# Fitting a nanobody to a methionine-rich surface

How do you grip a patch of flexible, oily methionines bordered by acidic side chains? That is the problem posed by this site on an ABM domain-containing protein from Alphaproteobacteria.

Target sequence: MKTLLLFTLINLSGAGAAFAETCGTVKDDTATTAEIVEFRLVDGATQEQFLASAQATTEYLCETDGFVRRSLSRDETGLWTDYVEWTSAELAKTAAEAAMQREDMMPFMMAIDPETISLRYADISTIE

Starting nanobody: QVQLVESGGGLVQPGGSLRLSCAASGITGGLYIEGWYRQAPGKQRELVARSLDGVPTLYADSVKGRFTISRDNDKSTVYLQMNSLKPEDTAVYYCNILDLKDLFSGGGTSWGQGTQVTVSS

This is the structural model for those sequences.
Amino acid sequence: MKTLLLFTLINLSGAGAAFAETCGTVKDDTATTAEIVEFRLVDGATQEQFLASAQATTEYLCETDGFVRRSLSRDETGLWTDYVEWTSAELAKTAAEAAMQREDMMPFMMAIDPETISLRYADISTIE
Amino acid sequence: QVQLVESGGGLVQPGGSLRLSCAASGITGGLYIEGWYRQAPGKQRELVARSLDGVPTLYADSVKGRFTISRDNDKSTVYLQMNSLKPEDTAVYYCNILDLKDLFSGGGTSWGQGTQVTVSS
Repeated sequence: MKTLLLFTLINLSGAGAAFAETCGTVKDDTATTAEIVEFRLVDGATQEQFLASAQATTEYLCETDGFVRRSLSRDETGLWTDYVEWTSAELAKTAAEAAMQREDMMPFMMAIDPETISLRYADISTIE
Repeated sequence: QVQLVESGGGLVQPGGSLRLSCAASGITGGLYIEGWYRQAPGKQRELVARSLDGVPTLYADSVKGRFTISRDNDKSTVYLQMNSLKPEDTAVYYCNILDLKDLFSGGGTSWGQGTQVTVSS
């Protein structure tokens, strides 16, 4: 299970239906690094249009070395968080640089207000 | 290093037109987002128009159909044609050019002094 959506869909605690396959890729997925981006959209960009533009970013991530999972969220004030887990910070940064060269990423980038962007990287700790 | 000089503002009656210019120097190869912003007294700066080659232009809803962003590559100049002006368009107008590789660096945006547009009878 796990193929329902191409963007990261955090698995619900469900009995026996494990269909959370974002990319259909092999599951060697030890995440060590969180890439955490917060931003607001520019005026004129709608949530519907932005989510449609985010589809291309999911397809890119699924083909990108080191990608593990992603959650894209929005709070009541309109602040978005793009939370992405990676196998290393180096691969996350390499992927970000390459994304800036791709035409299929441009609608997503155009929707973001650059004065509102916050980016950080964090080490992921496993709590068992 | 990109340097920007805005011009073309002024006093105009409602229904009138103005063309703002942004002379840019220091542009190199790469992908640039070009934009016009405005700030009225007591308000936050807001986007008016934003363009990137190969992507549909974004306009604020309040200016759609009245304002047009364009560029003259031979002169490295970005324009804002403003038609059917209204009193609520009164503001200082700023252009901005953002190198796309700096989008997530949090500090690539510089603002000039802007050009005043006043729409009043």

All structures and outcomes here come from computational predictions assessed at the interface, not from measurements. Numbering runs sequentially along each chain, without an antibody scheme.

Initially, the binder's CDR1 and CDR2 loops cover target M106 and M110, while CDR3 reaches target M100, M109, P114 and I117. Each mutant changes the template, meaning the best binder so far.

## 1. Position 103

What follows from L to R at position 103?

Prediction: The modelled interface deteriorates, and the template stays. The leucine rests against target M109, P114 and I117, whereas the mutant cannot be placed reliably. A charge probably suits this nonpolar patch poorly.

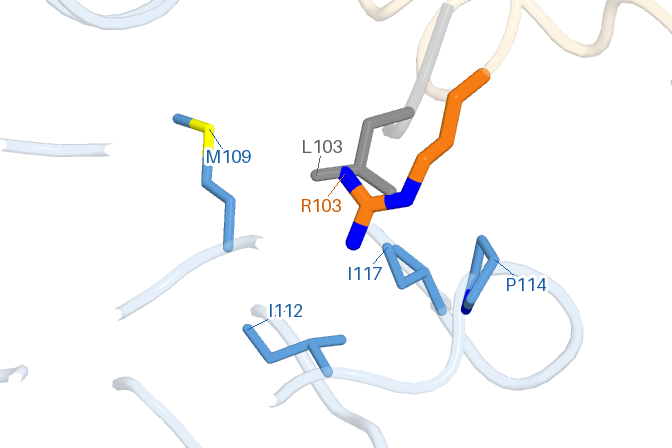
L to R at position 103, with the old side chain gray, the new orange, and target M109, P114 and I117 blue. Here and below, any dashes link polar atoms that lie close in one sampled model; the discussion ignores those that don't recur across predictions.

## 2. Positions 50, 55 and 103

How do three aromatics fare: R to W at position 50, V to F at 55 and L to F at 103?

Prediction: Computed affinity is lower, so none is kept. Binder R50 hydrogen-bonds to the backbone of target M110 and I112, which tryptophan may not reproduce. The mutant's position is too uncertain to confirm this.

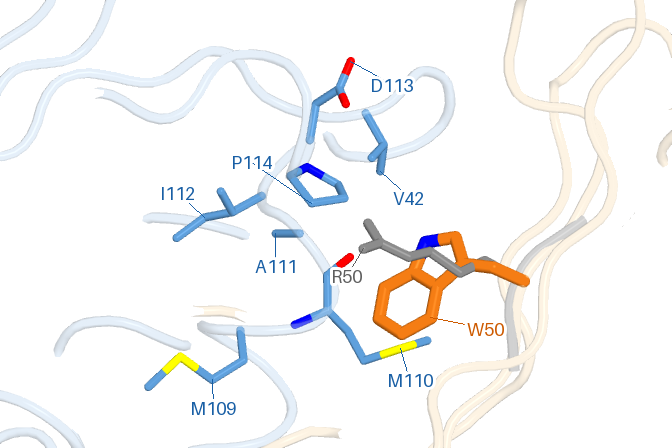
R to W at position 50, overlaid on the template's pose near target V42, M110 and I112.

## 3. Positions 51, 55 and 104

What about S to R at position 51, V to P at 55 and F to I at 104?

Prediction: The set is expected to diminish binding and is dropped. Binder F104 spans target M100, M109, I117 and L119. Isoleucine may fill that space less well, but no dependable arrangement emerges.

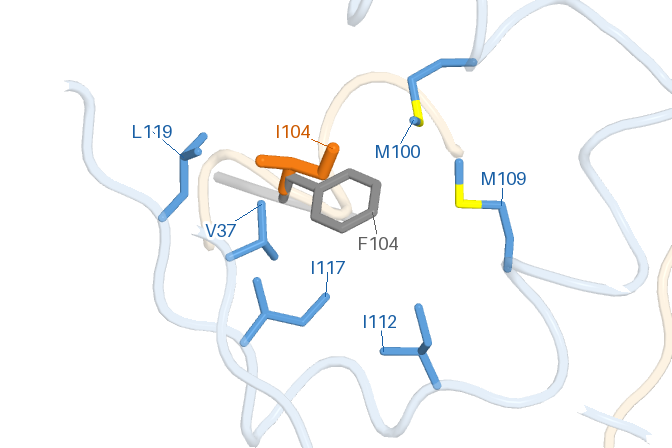
F to I at position 104, beside target M100, M109, I117 and L119.

## 4. Positions 50, 103 and 104

What happens with R to L at position 50, L to T at 103 and F to Q at 104?

Prediction: Modelled affinity is lower, and the template stands. Binder position 50 loses its hydrogen-bonding side chain, while residues facing target M109 and I117 turn polar. Either could explain why the mutant finds no clear seat.

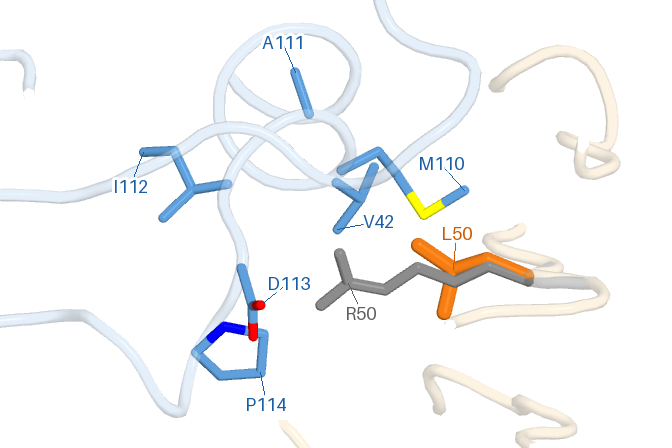
R to L at position 50, overlaid on the template's pose near target M110 and I112.

## 5. Position 52

What does L to S at position 52 do?

Prediction: The modelled interface improves greatly, making this the template. Serine retains leucine's contacts with target M106 and M110. Meanwhile, binder L31 gains target R102 and E103, and binder I33 gains target M106. The smaller side chain may let CDR1 settle closer.

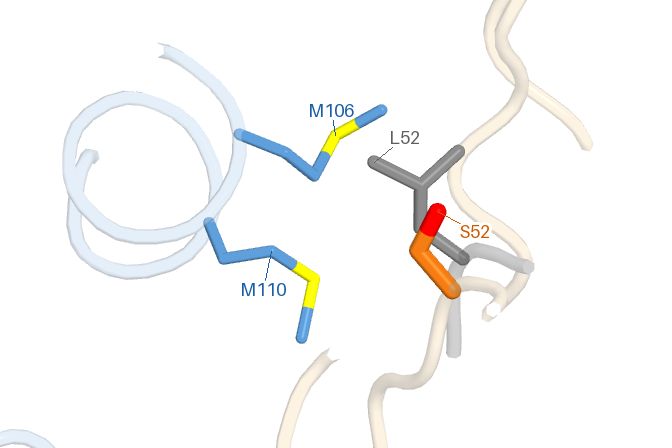
L to S at position 52, beside target M106 and M110.

## 6. Positions 51, 55 and 100

How about S to Q at position 51, V to N at 55 and L to E at 100?

Prediction: Computed affinity is far lower, and the changes are discarded. Binder L100 lies among target M100, M106 and M109, where burying a carboxylate would probably be costly. The new contacts cannot be established.

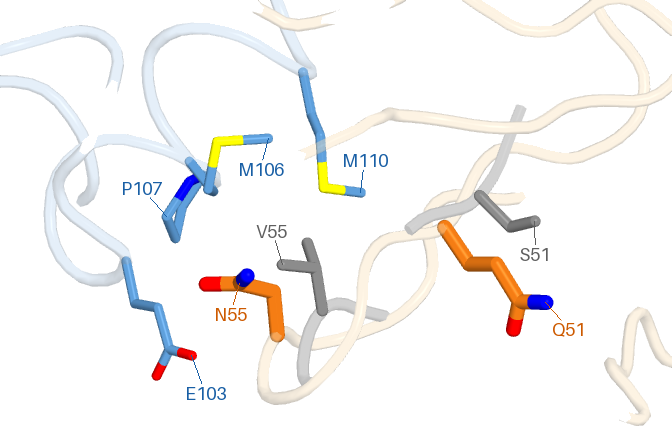
V to N at position 55 and S to Q at 51, near target M106, P107 and M110.

## 7. Positions 31, 58 and 104

What comes of L to P at position 31, L to N at 58 and F to P at 104?

Prediction: The modelled interface deteriorates sharply, so the template remains. The original side chains touch target M106, M110 and M109, respectively. Lost nonpolar coverage or proline's backbone constraints could explain the mutant's uncertain placement.

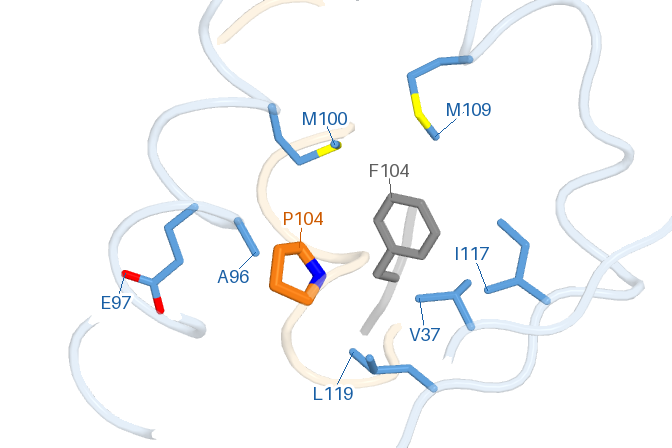
F to P at position 104, near target V37, M100, M109 and I117.

## 8. Position 103

What does L to F at position 103 do alone?

Prediction: Expected affinity is about the same, and leucine stays. The ring keeps target M109, P114 and I117 and adds I112. An extra contact need not bring an advantage.

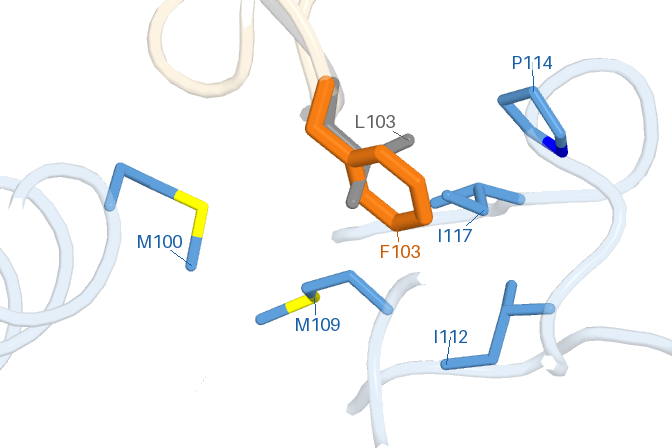
L to F at position 103, beside target M109, I112, P114 and I117.

## 9. Positions 31, 56 and 100

Where do L to R at position 31, P to L at 56 and L to V at 100 lead?

Prediction: Together they are predicted to boost binding, and they enter the template. Binder R31 adds a hydrogen bond to the target Q101 backbone. Binder L56 takes over target M106, P107 and M110 from binder V55, whereas proline only grazed M110. The new valine keeps target M100 and M106 but loses M109. No single change can claim the gain.

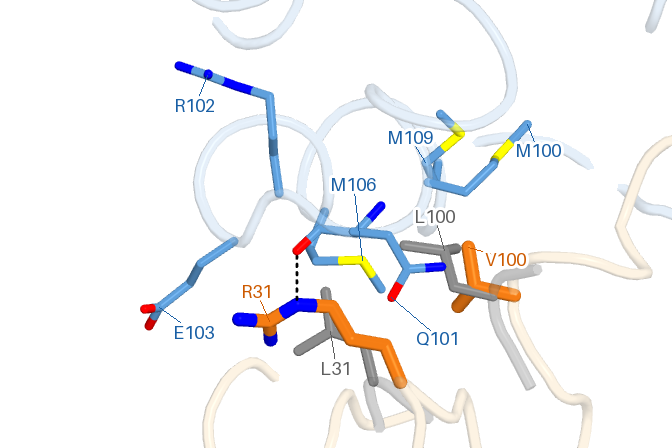
L to R at position 31 and L to V at 100, near target M100, Q101 and M106.

## 10. Positions 31, 51 and 104

What results from R to M at position 31, S to N at 51 and F to Y at 104?

Prediction: Modelled affinity is lower, and the set is dropped. Methionine keeps arginine's neighbors but forfeits the hydrogen bond to target Q101. Tyrosine loses target M109, and binder L58 leaves target V42 and G44.

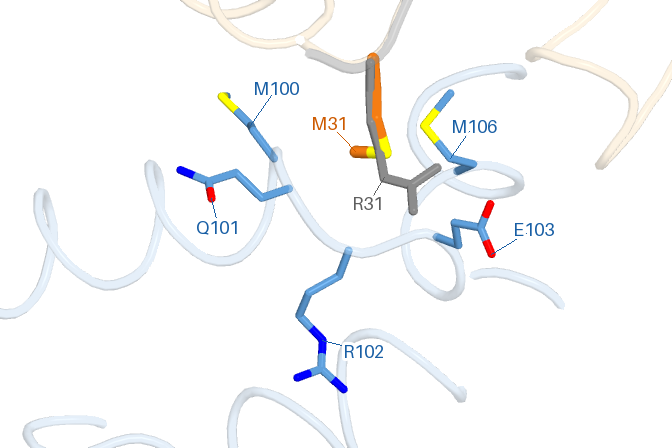
R to M at position 31, beside target Q101, R102, E103 and M106.

## 11. Positions 52, 59 and 98

How do S to T at position 52, Y to L at 59 and L to N at 98 fare?

Prediction: They are expected to diminish binding and are not kept. Threonine adds a contact with target M106, but binder position 98 releases target P114, and binder L103 loses target M109 and I117. Looser CDR3 packing may be responsible.

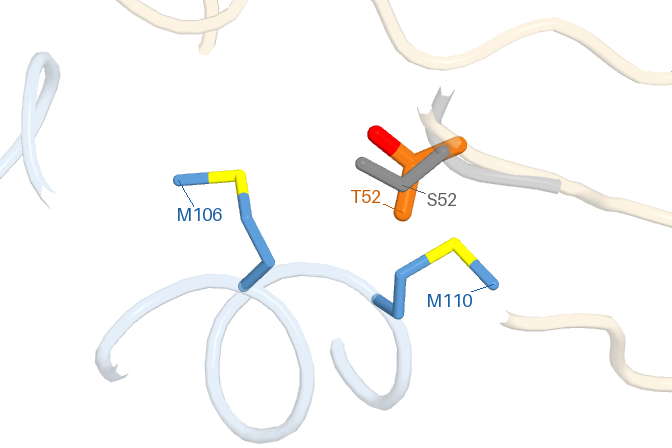
S to T at position 52, beside target M106 and M110.

## 12. Positions 56, 100 and 104

What about L to V at position 56, V to Y at 100 and F to N at 104?

Prediction: Computed affinity is much lower, so the template holds. Valine preserves leucine's contacts, but tyrosine loses target M106. Asparagine abandons target V37, M100, M109 and I117, merely brushing other residues. Vacating that hydrophobic patch plausibly outweighs a new salt bridge between binder R31 and target E103.

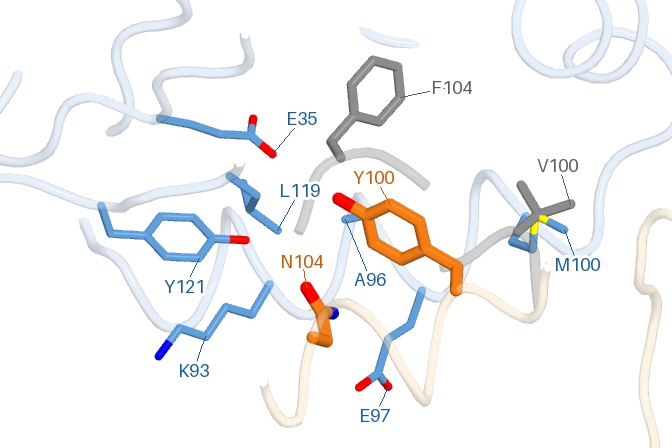
F to N at position 104 and V to Y at 100, with the template overlaid on the new pose near target E97, M100 and L119.

## 13. Positions 31, 33 and 104

What follows from R to Y at position 31, I to D at 33 and F to Y at 104?

Prediction: The modelled interface deteriorates severely, and nothing carries forward. Binder I33 meets target M106, M109 and M110, probably a poor home for aspartate, and binder R31's hydrogen bond is also at stake. Without a trustworthy structure, the cause remains open.

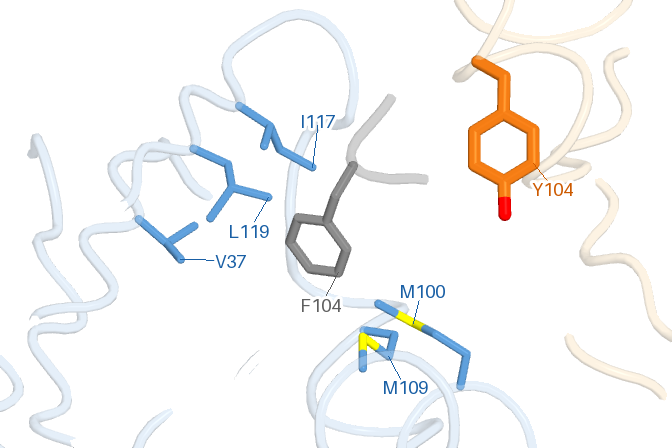
F to Y at position 104, overlaid on the template's pose near target V37, M100 and M109.

## 14. Positions 51, 56 and 104

What happens with S to Y at position 51, L to I at 56 and F to Y at 104?

Prediction: Expected affinity is essentially level, and the template stays. Binder position 51 still only skims target M110, while isoleucine loses target M106 and binder Y104 loses target M109. Tyrosine's tolerance at 104 suggests that its companion changes mattered in mutants 10 and 13.

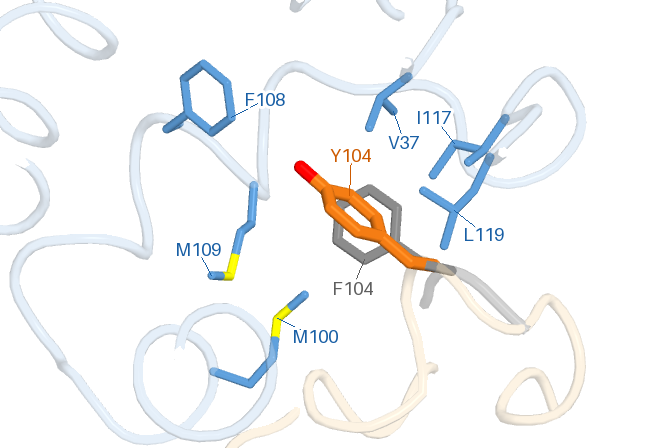
F to Y at position 104, near target V37, M100, M109 and I117.

## 15. Position 103

How does L to F at position 103 fare in this template?

Prediction: Modelled binding hardly moves, so leucine remains. The ring again adds target I112, while binder R31 loses packing against target Q101 and R102.

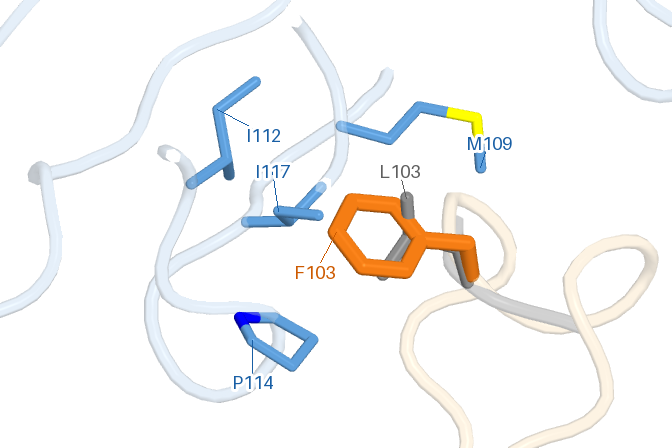
L to F at position 103, beside target M109, I112, P114 and I117.

## 16. Positions 98, 100 and 101

What comes of L to W at position 98, V to A at 100 and K to V at 101?

Prediction: Computed affinity is roughly unchanged, and the set is not adopted. Tryptophan reaches beyond target P114 to M100, M109, I112 and I117. However, the binder shifts: its positions 31 and 100 lose target M106, and its L58 loses target M110. Gains and losses may cancel.

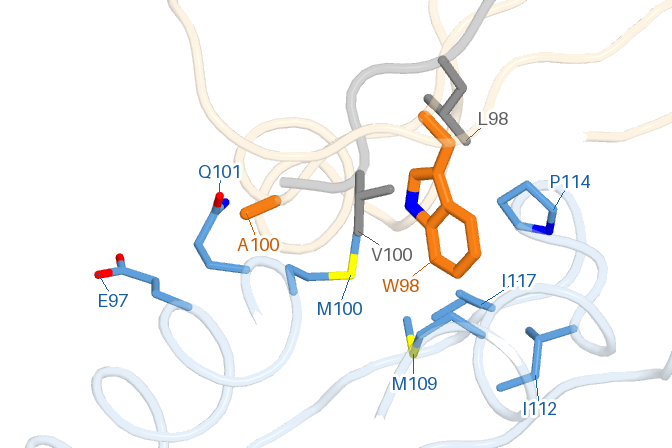
L to W at position 98 and V to A at 100, near target M100, M109 and P114.

## 17. Positions 50, 58 and 59

Where do R to N at position 50, L to I at 58 and Y to N at 59 lead?

Prediction: Modelled affinity is higher, and this becomes the template. Binder N50 keeps the hydrogen bond to the target M110 backbone, though not to I112. Isoleucine adds target A45 and A111 to V42, G44 and M110. Binder N59 stays peripheral, while binder A60 meets target D43. Broader coverage of this edge may explain the joint gain.

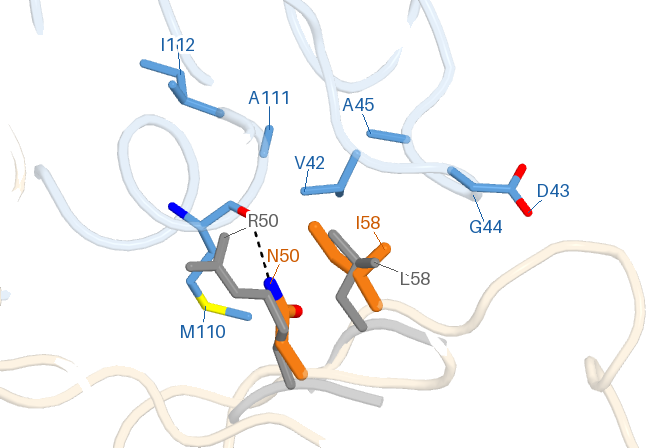
L to I at position 58 and R to N at 50, near target V42, A45, M110 and A111.

## 18. Position 109

What does T to I at position 109 do?

Prediction: The modelled interface is about as good, and threonine stays. Isoleucine leans on target P114 and E115, where threonine only grazed E115, but these contacts bring no evident benefit.

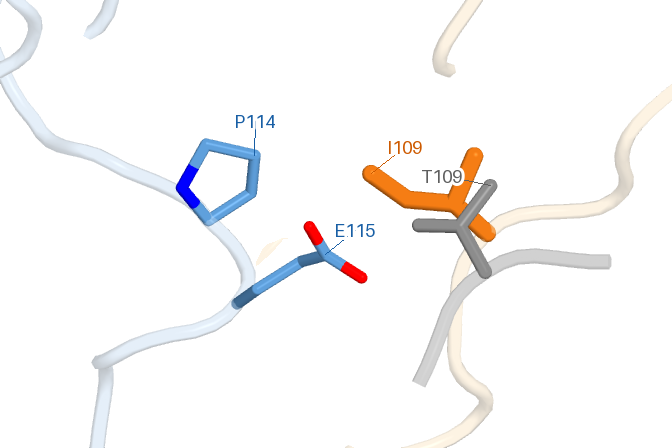
T to I at position 109, beside target P114 and E115.

## What this target wants

Mutant 17 is the best overall, with predicted affinity far higher than the starting nanobody's.

Final sequence: QVQLVESGGGLVQPGGSLRLSCAASGITGGRYIEGWYRQAPGKQRELVANSSDGVLTINADSVKGRFTISRDNDKSTVYLQMNSLKPEDTAVYYCNILDVKDLFSGGGTSWGQGTQVTVSS

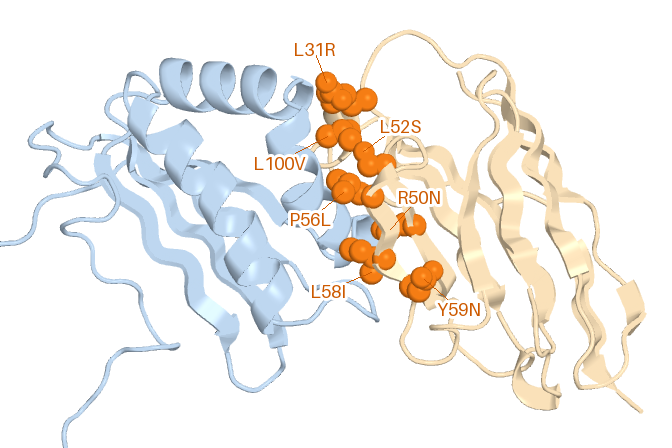
The final complex, with the target pale blue, the binder pale orange and side chains that differ from the start as orange spheres.

The predictions favor nonpolar cover for the target's methionines and their neighbors, supplied by binder I33, L56, I58, L98, V100, L103 and F104. Binder position 103 accepts leucine or phenylalanine, while 104 appears to prefer an aromatic ring.

Small serine at binder position 52 is the only gain traced to a single change. Binder R31 and N50 offer hydrogen bonds to the target backbone at Q101 and M110, although each arrives alongside other changes.

The predictions disfavor charge at binder position 103. Less directly, the combined mutants argue against acids at 33 or 100, and against trading the ring at 104 for proline or a polar amide.